# Mutating an antibody Fv against a Thermoplasmata sterol binding protein

The target is a sterol binding protein from Thermoplasmata: MTMEEQLRGLIDKFNKKMAEDEKMRDEVKHLTKTVNIDLDTEKYSFKLENAEIFDFSCTALNEADVVITSTPENLQKLLDKELRPMRAYLTKKITIKGKIQDLMFLKKFF

The starting heavy (HC) and light (LC) variable domains, each numbered sequentially: VH: QVKLVESGGGVVQPGRSLRLSCEASGFKVSHYSMHWVRQAPGKGLEWVAVIRDSGIRKYYADSVKGRFTISRDNSKNTVFMQMDSLRAEDTAVYYCHRAVFLGPDPKDYWGQGTLVTVSS VL: DIQMTQSPSTLSASVGDRVTITCRASQFISNELAWYQQKPGKAPKLLIYKASNLQSGVPSRFSGSGSETHFTLTISSLQPDDVATYYCQEYKKIPWTFGQGTKVEIK

The predicted pose of the binder on its target:
């Protein structure tokens, strides 16, 4: 089983929340980023622009503005609410290569 | 097998409306940004509109903004374009296009096109 | 909006010739540039994406190069099957824009 379906679910939730909540949208709408999600044996990518995620793919870009590294197990814990995004970052269960402003996105995405 | 089939083109007078459909098979329209691109007879390609993967964000060329509306019905796996207040310069073949350039091997898909002729 | 200027408008060459088509963007687009081939009565077909990446199934005689604002499509040895109109397209930002096209003919 891959994490594709679950990541698409997260993306759908993110996009719906951004459409419904202007305050949350305002916090991330300044970001224009390409994102890789590297889950060891599984790789994914998408674009973030104007508080919208789109162009999801089950492949990694050769270069991305943001690289989120984790495992399928830790991603599952985030989905199950057993692991909070910032705690995952601080304990290195999720690492992010990018700029500090990308932590706001990480918090809202997960 | 990925396939896009446009329909709804025809001959109409200026000021009238048409609704184009693009029925997709072999993939879910909800997984991709879907575009309309048009080509006037003997002319080049012009991007017209996009509906994003989510179905929430929609963008239009300035030449059609306020007159055209892109939409989709995921249960029918179909993208639509409502074209109101049609003008002679809207005369073109309209293509439905799946365009994702992100990643190492994007697949490019176009429909056969549907002709819209706007003339008095 | 970004403008894409393509040259030449028409190109006539012999079978086996090296053919070069250029495309210039009015603004920085990095490498977010695609090349399409269109034959009469048919929909466009993607040849090159990301300025230089060959789409699968496209003959290796096609290549793309360039970045930022200047881009080139090259056919290393023109074949009869390559008679078509070629378009560049930027996809850096909405609205997407195409070049005006280059019609390639055999002498």
């Amino acid at each position: 089983m891959t994490m594709e379906e679950q990541l698409r679910g997260l993306i759908d939730k993110f996009n719906k929340k951004m459409a419904e909540d202007e305050k949350m949208r305002d916090e991330v709408k300044h970001l224009t980023k390409t994102v890789n999600i590297d889950l060891d044996t599984e790789k994914y990518s998408f674009k973030l622009e104007n508080a919208e995620i789109f162009d999801f793919s089950c492949t990694a870009l050769n270069e991305a503005d943001v690289v989120i590294t984790s495992t399928p197990e830790n991603l599952q814990k985030l989905l199950d609410k057993e692991l909070r995004p910032m705690r995952a970052y601080l304990t290195k269960k999720i690492t992010i290569k990018g700029k500090i402003q990308d932590l706001m996105f990480l918090k809202k995405f997960f | 097998q990925v396939k896009l089939v446009e329909s709804g083109g025809g001959v109409v007078q200026p000021g009238r409306s048409l609704r184009l459909s693009c029925e997709a098979s072999g993939f879910k329209v909800s997984h991709y940004s879907m575009h309309w691109v048009r080509q006037a007879p003997g002319k080049g390609l012009e991007w017209v509109a996009v509906i994003r993967d989510s179905g929430i964000r929609k963008y239009y060329a300035d030449s059609v903004k306020g007159r055209f509306t892109i939409s989709r019905d995921n249960s029918k796996n179909t993208v639509f374009m409502q074209m109101d207040s049609l003008r002679a310069e809207d005369t073109a073949v309209y293509y439905c296009h799946r365009a994702v350039f992100l990643g190492p091997d994007p697949k490019d898909y176009w429909g056969q096109g549907t002709l819209v002729t706007v003339s008095s | 909006d970004i403008q894409m200027t393509q040259s030449p408008s028409t190109l006539s060459a012999s079978v086996g010739d090296r053919v070069t088509i250029t495309c210039r963007a009015s603004q920085f687009i990095s490498n977010e540039l695609a090349w399409y081939q269109q034959k009469p009565g048919k929909a466009p077909k993607l040849l090159i994406y990301k300025a230089s990446n060959l789409q699968s199934g496209v003959p290796s005689r096609f290549s793309g190069s360039g970045s930022e604002t200047h881009f080139t499509l090259t056919i290393s040895s023109l074949q009869p099957d390559d008679v078509a109109t070629y378009y560049c397209q930027e996809y850096k930002k909405i609205p997407w824009t195409f070049g005006q096209g280059t019609k390639v003919e055999i002498k």

All structures and binding effects here are computed, not measured.

## HC D53T and G103P

Does binding drop after mutating HC D to T at position 53 and G to P at position 103?

Prediction: Yes, sharply. HC D53 originally rests against target F54 and hydrogen-bonds to the target D55 backbone, while HC G103 only grazes the surface. The variant has no reliable pose, and either mutation could be responsible.

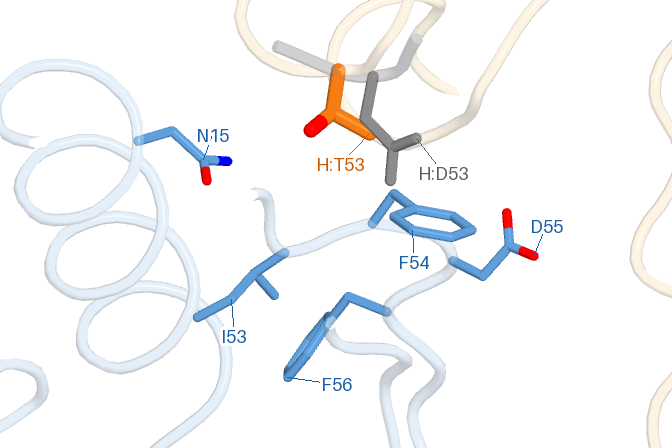
HC D53T near target F54 and D55, with the old side chain gray, the new orange and target residues blue. Only one of the repeated predictions is pictured each time, with dashes for its possible hydrogen bonds; the text goes by what most predictions agree on, which may be fewer bonds.

## HC Y59V

Does HC Y to V at position 59 compromise binding relative to the starting design?

Prediction: Yes, it does. The tyrosine hydrogen-bonds to target E52. Valine has no hydroxyl to offer, which may explain why its placement becomes uncertain.

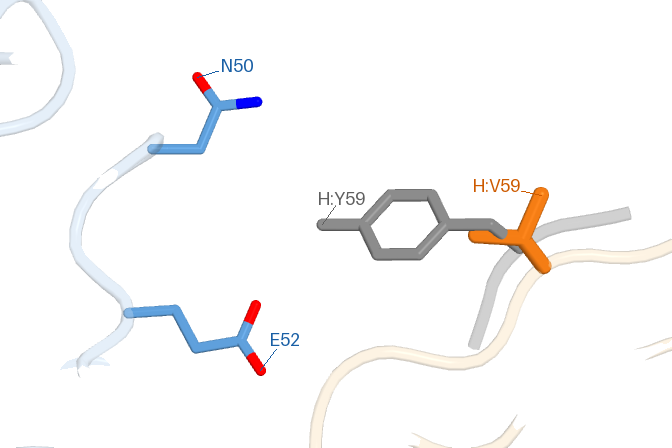
HC Y59V near target N50 and E52.

## HC R57A

How would binding shift with HC R to A at position 57?

Prediction: It would likely weaken. The arginine lies against target N50 and E52 and hydrogen-bonds to the N50 backbone. Alanine is probably too small to cover this patch, and no dependable pose emerges.

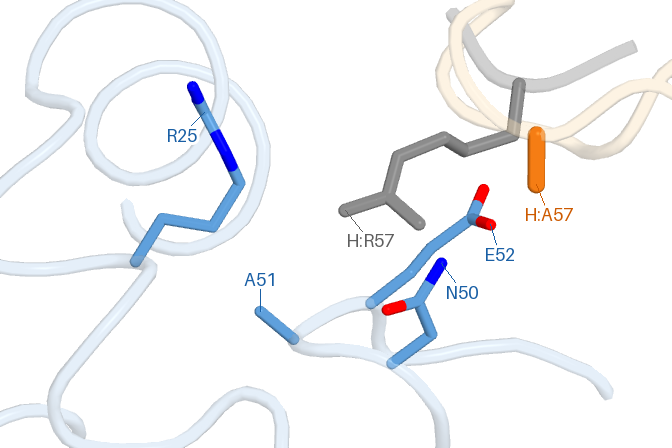
HC R57A near target N50 and E52.

## HC D53Y and LC E32D

Would HC D to Y at position 53, with LC E to D at position 32, tighten or loosen the grip?

Prediction: Loosen it greatly. Tyrosine may crowd the target backbone that HC D53 binds, and the shorter LC aspartate may miss the salt bridge to target K47. With docking uncertain and both changed together, neither can be singled out.

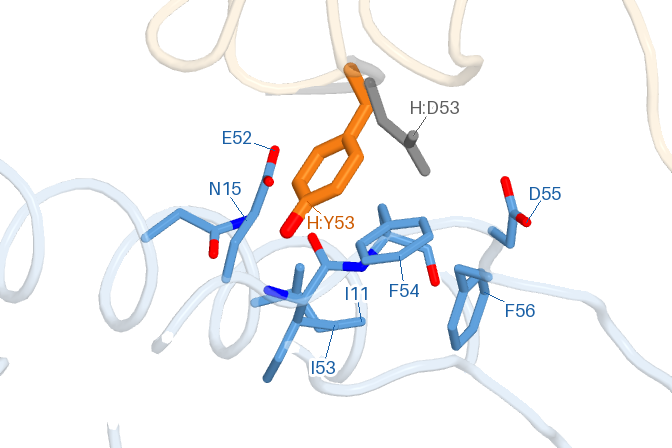
HC D53Y overlaid on the earlier pose, near target F54 and D55.

## HC R52S, S54T, V100S and P104N

Is it harmful or helpful to combine HC R to S at position 52, S to T at 54, V to S at 100 and P to N at 104?

Prediction: Very harmful. No trustworthy pose remains. HC R52 is the main suspect, since it forms a salt bridge with target E52 and leans on target F54. HC S54 touches target N15 and the other two make little contact, but no mutation is isolated.

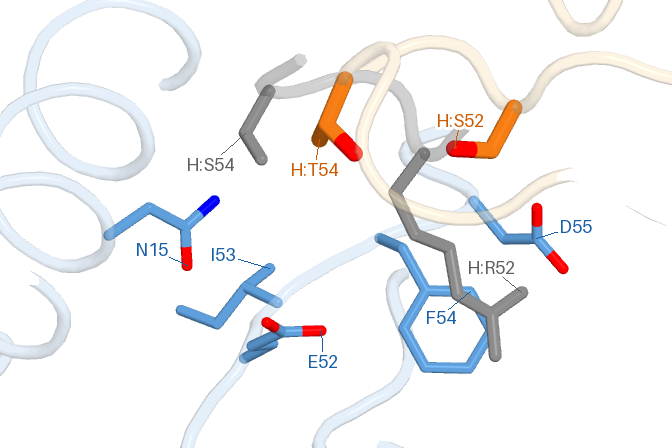
HC R52S and S54T near target N15, E52 and F54.

## HC I56S

Does binding fall after HC I to S at position 56?

Prediction: Yes, it falls. Isoleucine sits against N15 and A19 on a target helix. Small, polar serine presumably gives up that packing, and the pose is unresolved.

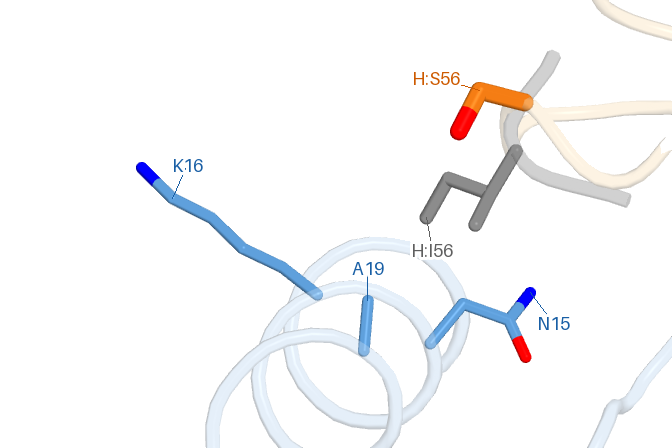
HC I56S overlaid on the earlier pose, near target N15 and A19.

## HC Y59N

Does HC Y to N at position 59 compromise binding?

Prediction: Yes, severely, and the variant finds no convincing pose. Asparagine can donate hydrogen bonds but, like valine, is probably too short to reach target E52.

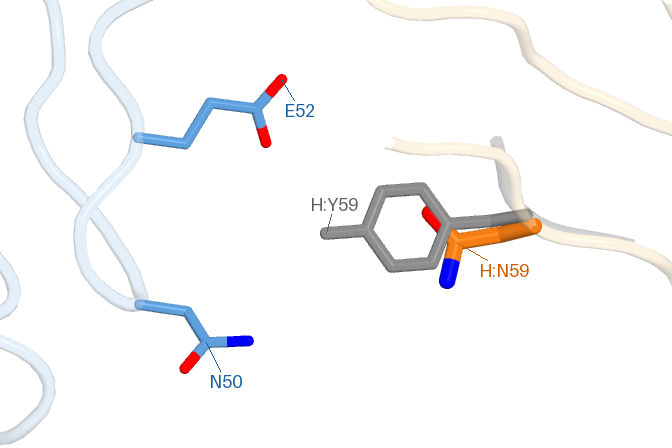
HC Y59N overlaid on the earlier pose, near target N50 and E52.

## HC R57F

How would binding shift with HC R to F at position 57?

Prediction: It would probably strengthen. Phenylalanine gives up the hydrogen bond to target N50 but packs against target N15 and E52, while HC I56 gains contact with target K16. Given the alanine result, broad packing seems to matter more here than charge. This variant replaces the start as the best design so far.

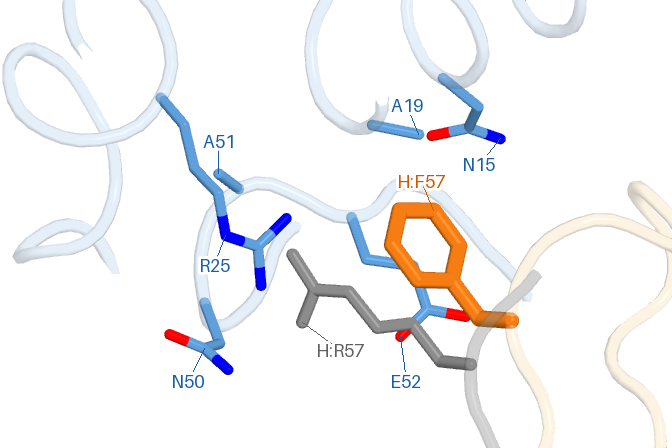
HC R57F near target N15, N50 and E52.

## HC F57K and L102F

Would HC F to K at position 57, with L to F at 102, tighten or loosen the grip?

Prediction: Loosen it considerably. Lysine keeps contact with target E52 but loses target N15, and position 102 trades target F46 and L61 for T59. The pose moves, and the hydrogen bond from HC Y59 to target E52 disappears. Either mutation may drive this.

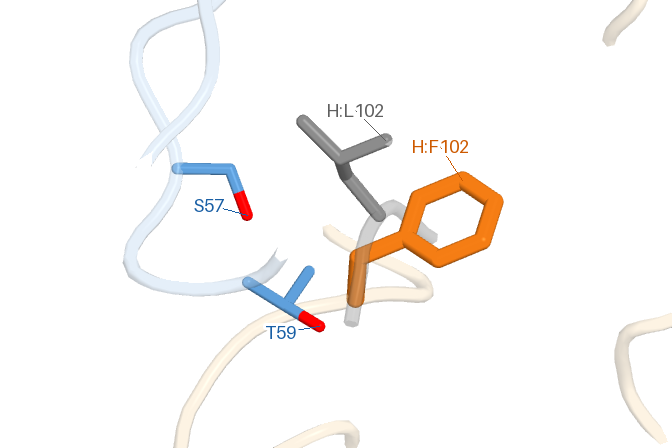
HC L102F near target S57 and T59, with the old binder overlaid on the new pose.

## HC D53E, V100N and G103S with LC W96F

Is it harmful or helpful to combine HC D to E at position 53, V to N at 100 and G to S at 103 with LC W to F at 96?

Prediction: Helpful. HC N100 adds hydrogen bonds to the backbone of target D55 and F56, where valine only packed against D55. HC E53 retains the aspartate's bonds to that backbone, despite the like charge of target D55. HC S103 and LC F96 make no lasting contact. The credit cannot be divided here, and all four mutations enter the best design so far.

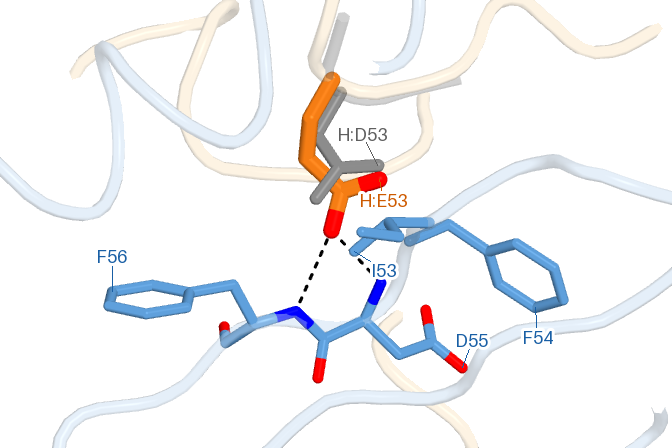
HC D53E near target F54, D55 and F56.

## HC I56R

Does binding drop after HC I to R at position 56?

Prediction: Yes, steeply. The side chain leaves target N15 and K16 and hydrogen-bonds to the backbone of target N50 and A51, close to the positive target R25. The binder shifts, losing the bonds from HC Y59 to target E52 and from HC E53 to target F56. The new contacts apparently cannot repay those losses.

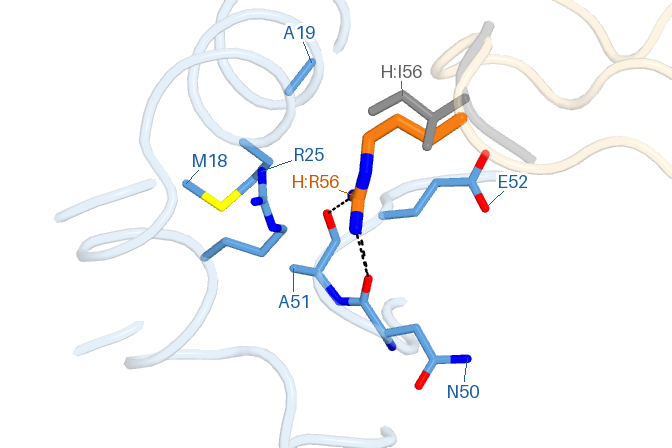
HC I56R near target R25, N50 and A51, with the old binder overlaid on the new pose.

## HC H31L

Does HC H to L at position 31 compromise binding relative to the best design so far?

Prediction: Yes, greatly. Both residues lie against target R8, so the contacts do not explain the loss.

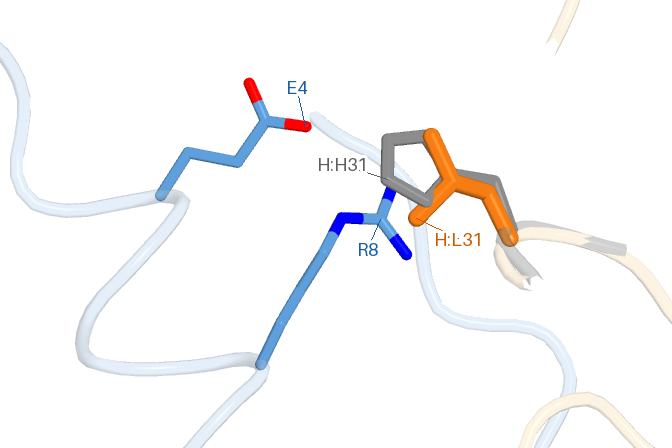
HC H31L near target E4 and R8.

## HC E53K

How would binding shift with HC E to K at position 53?

Prediction: It would likely weaken a great deal, with no credible pose. Lysine might seem a better neighbor for acidic target D55, but the glutamate bonds to the backbone there. A carboxylate can accept hydrogen bonds from backbone NH groups and lysine cannot, which may be the reason.

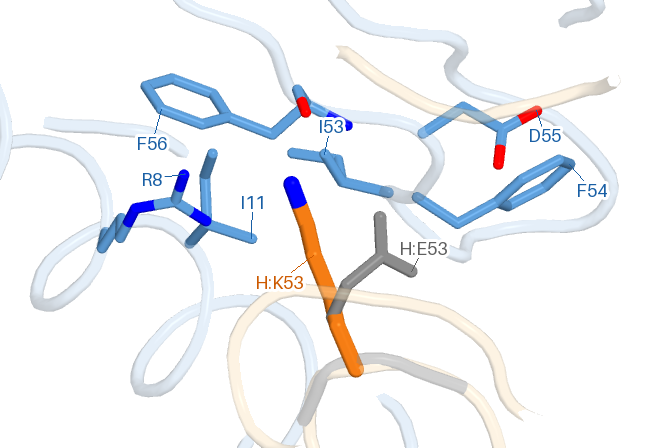
HC E53K overlaid on the earlier pose, near target F54, D55 and F56.

## HC I56V and P104T

Would HC I to V at position 56, with P to T at 104, tighten or loosen the grip?

Prediction: Tighten it. Valine still packs on target N15, though no longer on K16. Threonine hydrogen-bonds to the target A60 backbone, which proline only brushed, and HC S54 gains contact with target D12. Either mutation may contribute, and both join the best design so far.

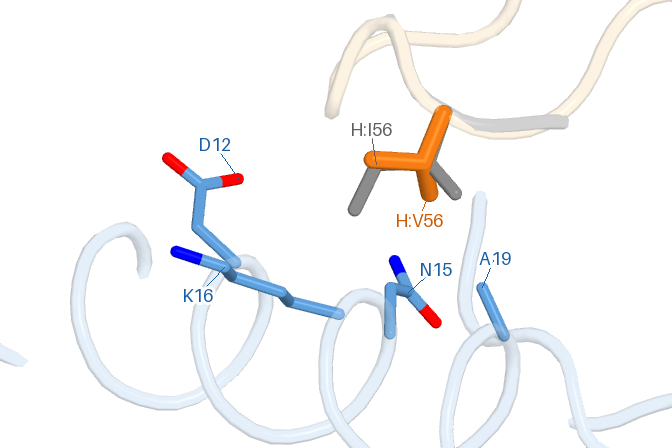
HC I56V near target N15 and K16.

## HC N100V

Is HC N to V at position 100 harmful or helpful to the complex?

Prediction: Harmful. Restoring valine removes the hydrogen bonds to the backbone of target D55 and F56 and leaves no stable contact. This single reversal suggests that the asparagine contributed to the earlier four-mutation gain.

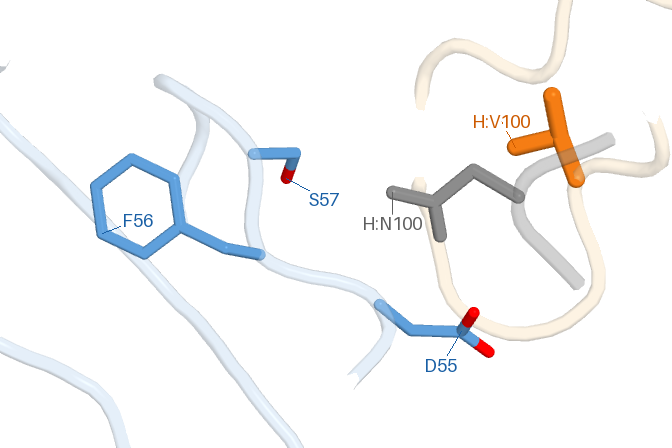
HC N100V near target D55 and F56.

## HC S54R

Does binding fall after HC S to R at position 54?

Prediction: Yes, it falls. Serine hydrogen-bonds to target D12 and N15. Arginine exchanges those bonds for a salt bridge to target E5, and HC H31 gains hydrogen bonds to target R8. The close fit of serine seems to be worth more.

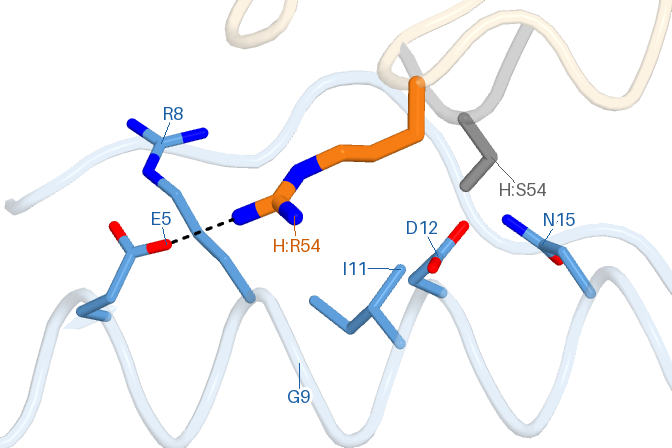
HC S54R near target E5, D12 and N15.

## The final design

The best overall is the variant that adds HC I56V and P104T, also carrying HC D53E, R57F, V100N and G103S and LC W96F. It is predicted to bind far better than the start, with a confidently modelled interface.

Its sequences: VH: QVKLVESGGGVVQPGRSLRLSCEASGFKVSHYSMHWVRQAPGKGLEWVAVIRESGVFKYYADSVKGRFTISRDNSKNTVFMQMDSLRAEDTAVYYCHRANFLSTDPKDYWGQGTLVTVSS VL: DIQMTQSPSTLSASVGDRVTITCRASQFISNELAWYQQKPGKAPKLLIYKASNLQSGVPSRFSGSGSETHFTLTISSLQPDDVATYYCQEYKKIPFTFGQGTKVEIK

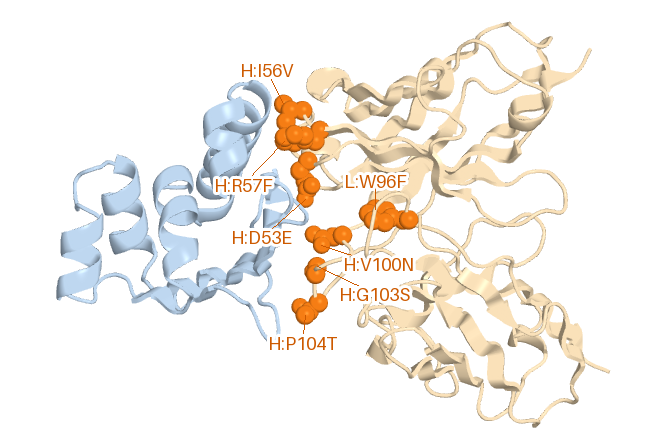
The final complex, with the target pale blue, the binder pale orange and changed side chains as orange spheres.

## What this target wants

The predictions favor hydrogen bonds to the backbone of target D55 and F56, supplied by an acid at HC 53 and asparagine at HC 100. Target E52 is best served by HC R52 and the long reach of HC Y59. Around target D12 and N15, the models prefer serine at HC 54, a branched aliphatic residue at HC 56 and phenylalanine at HC 57.

They also favor keeping HC H31 against target R8. HC L102 against target F46 and L61, HC T104 at target A60 and LC E32 at target K47 complete the interface, though none is tested alone.

The predictions argue against lysine at HC 53, arginine at HC 54 or 56, leucine at HC 31, very small residues at HC 56 or 57, and shorter side chains at HC 59.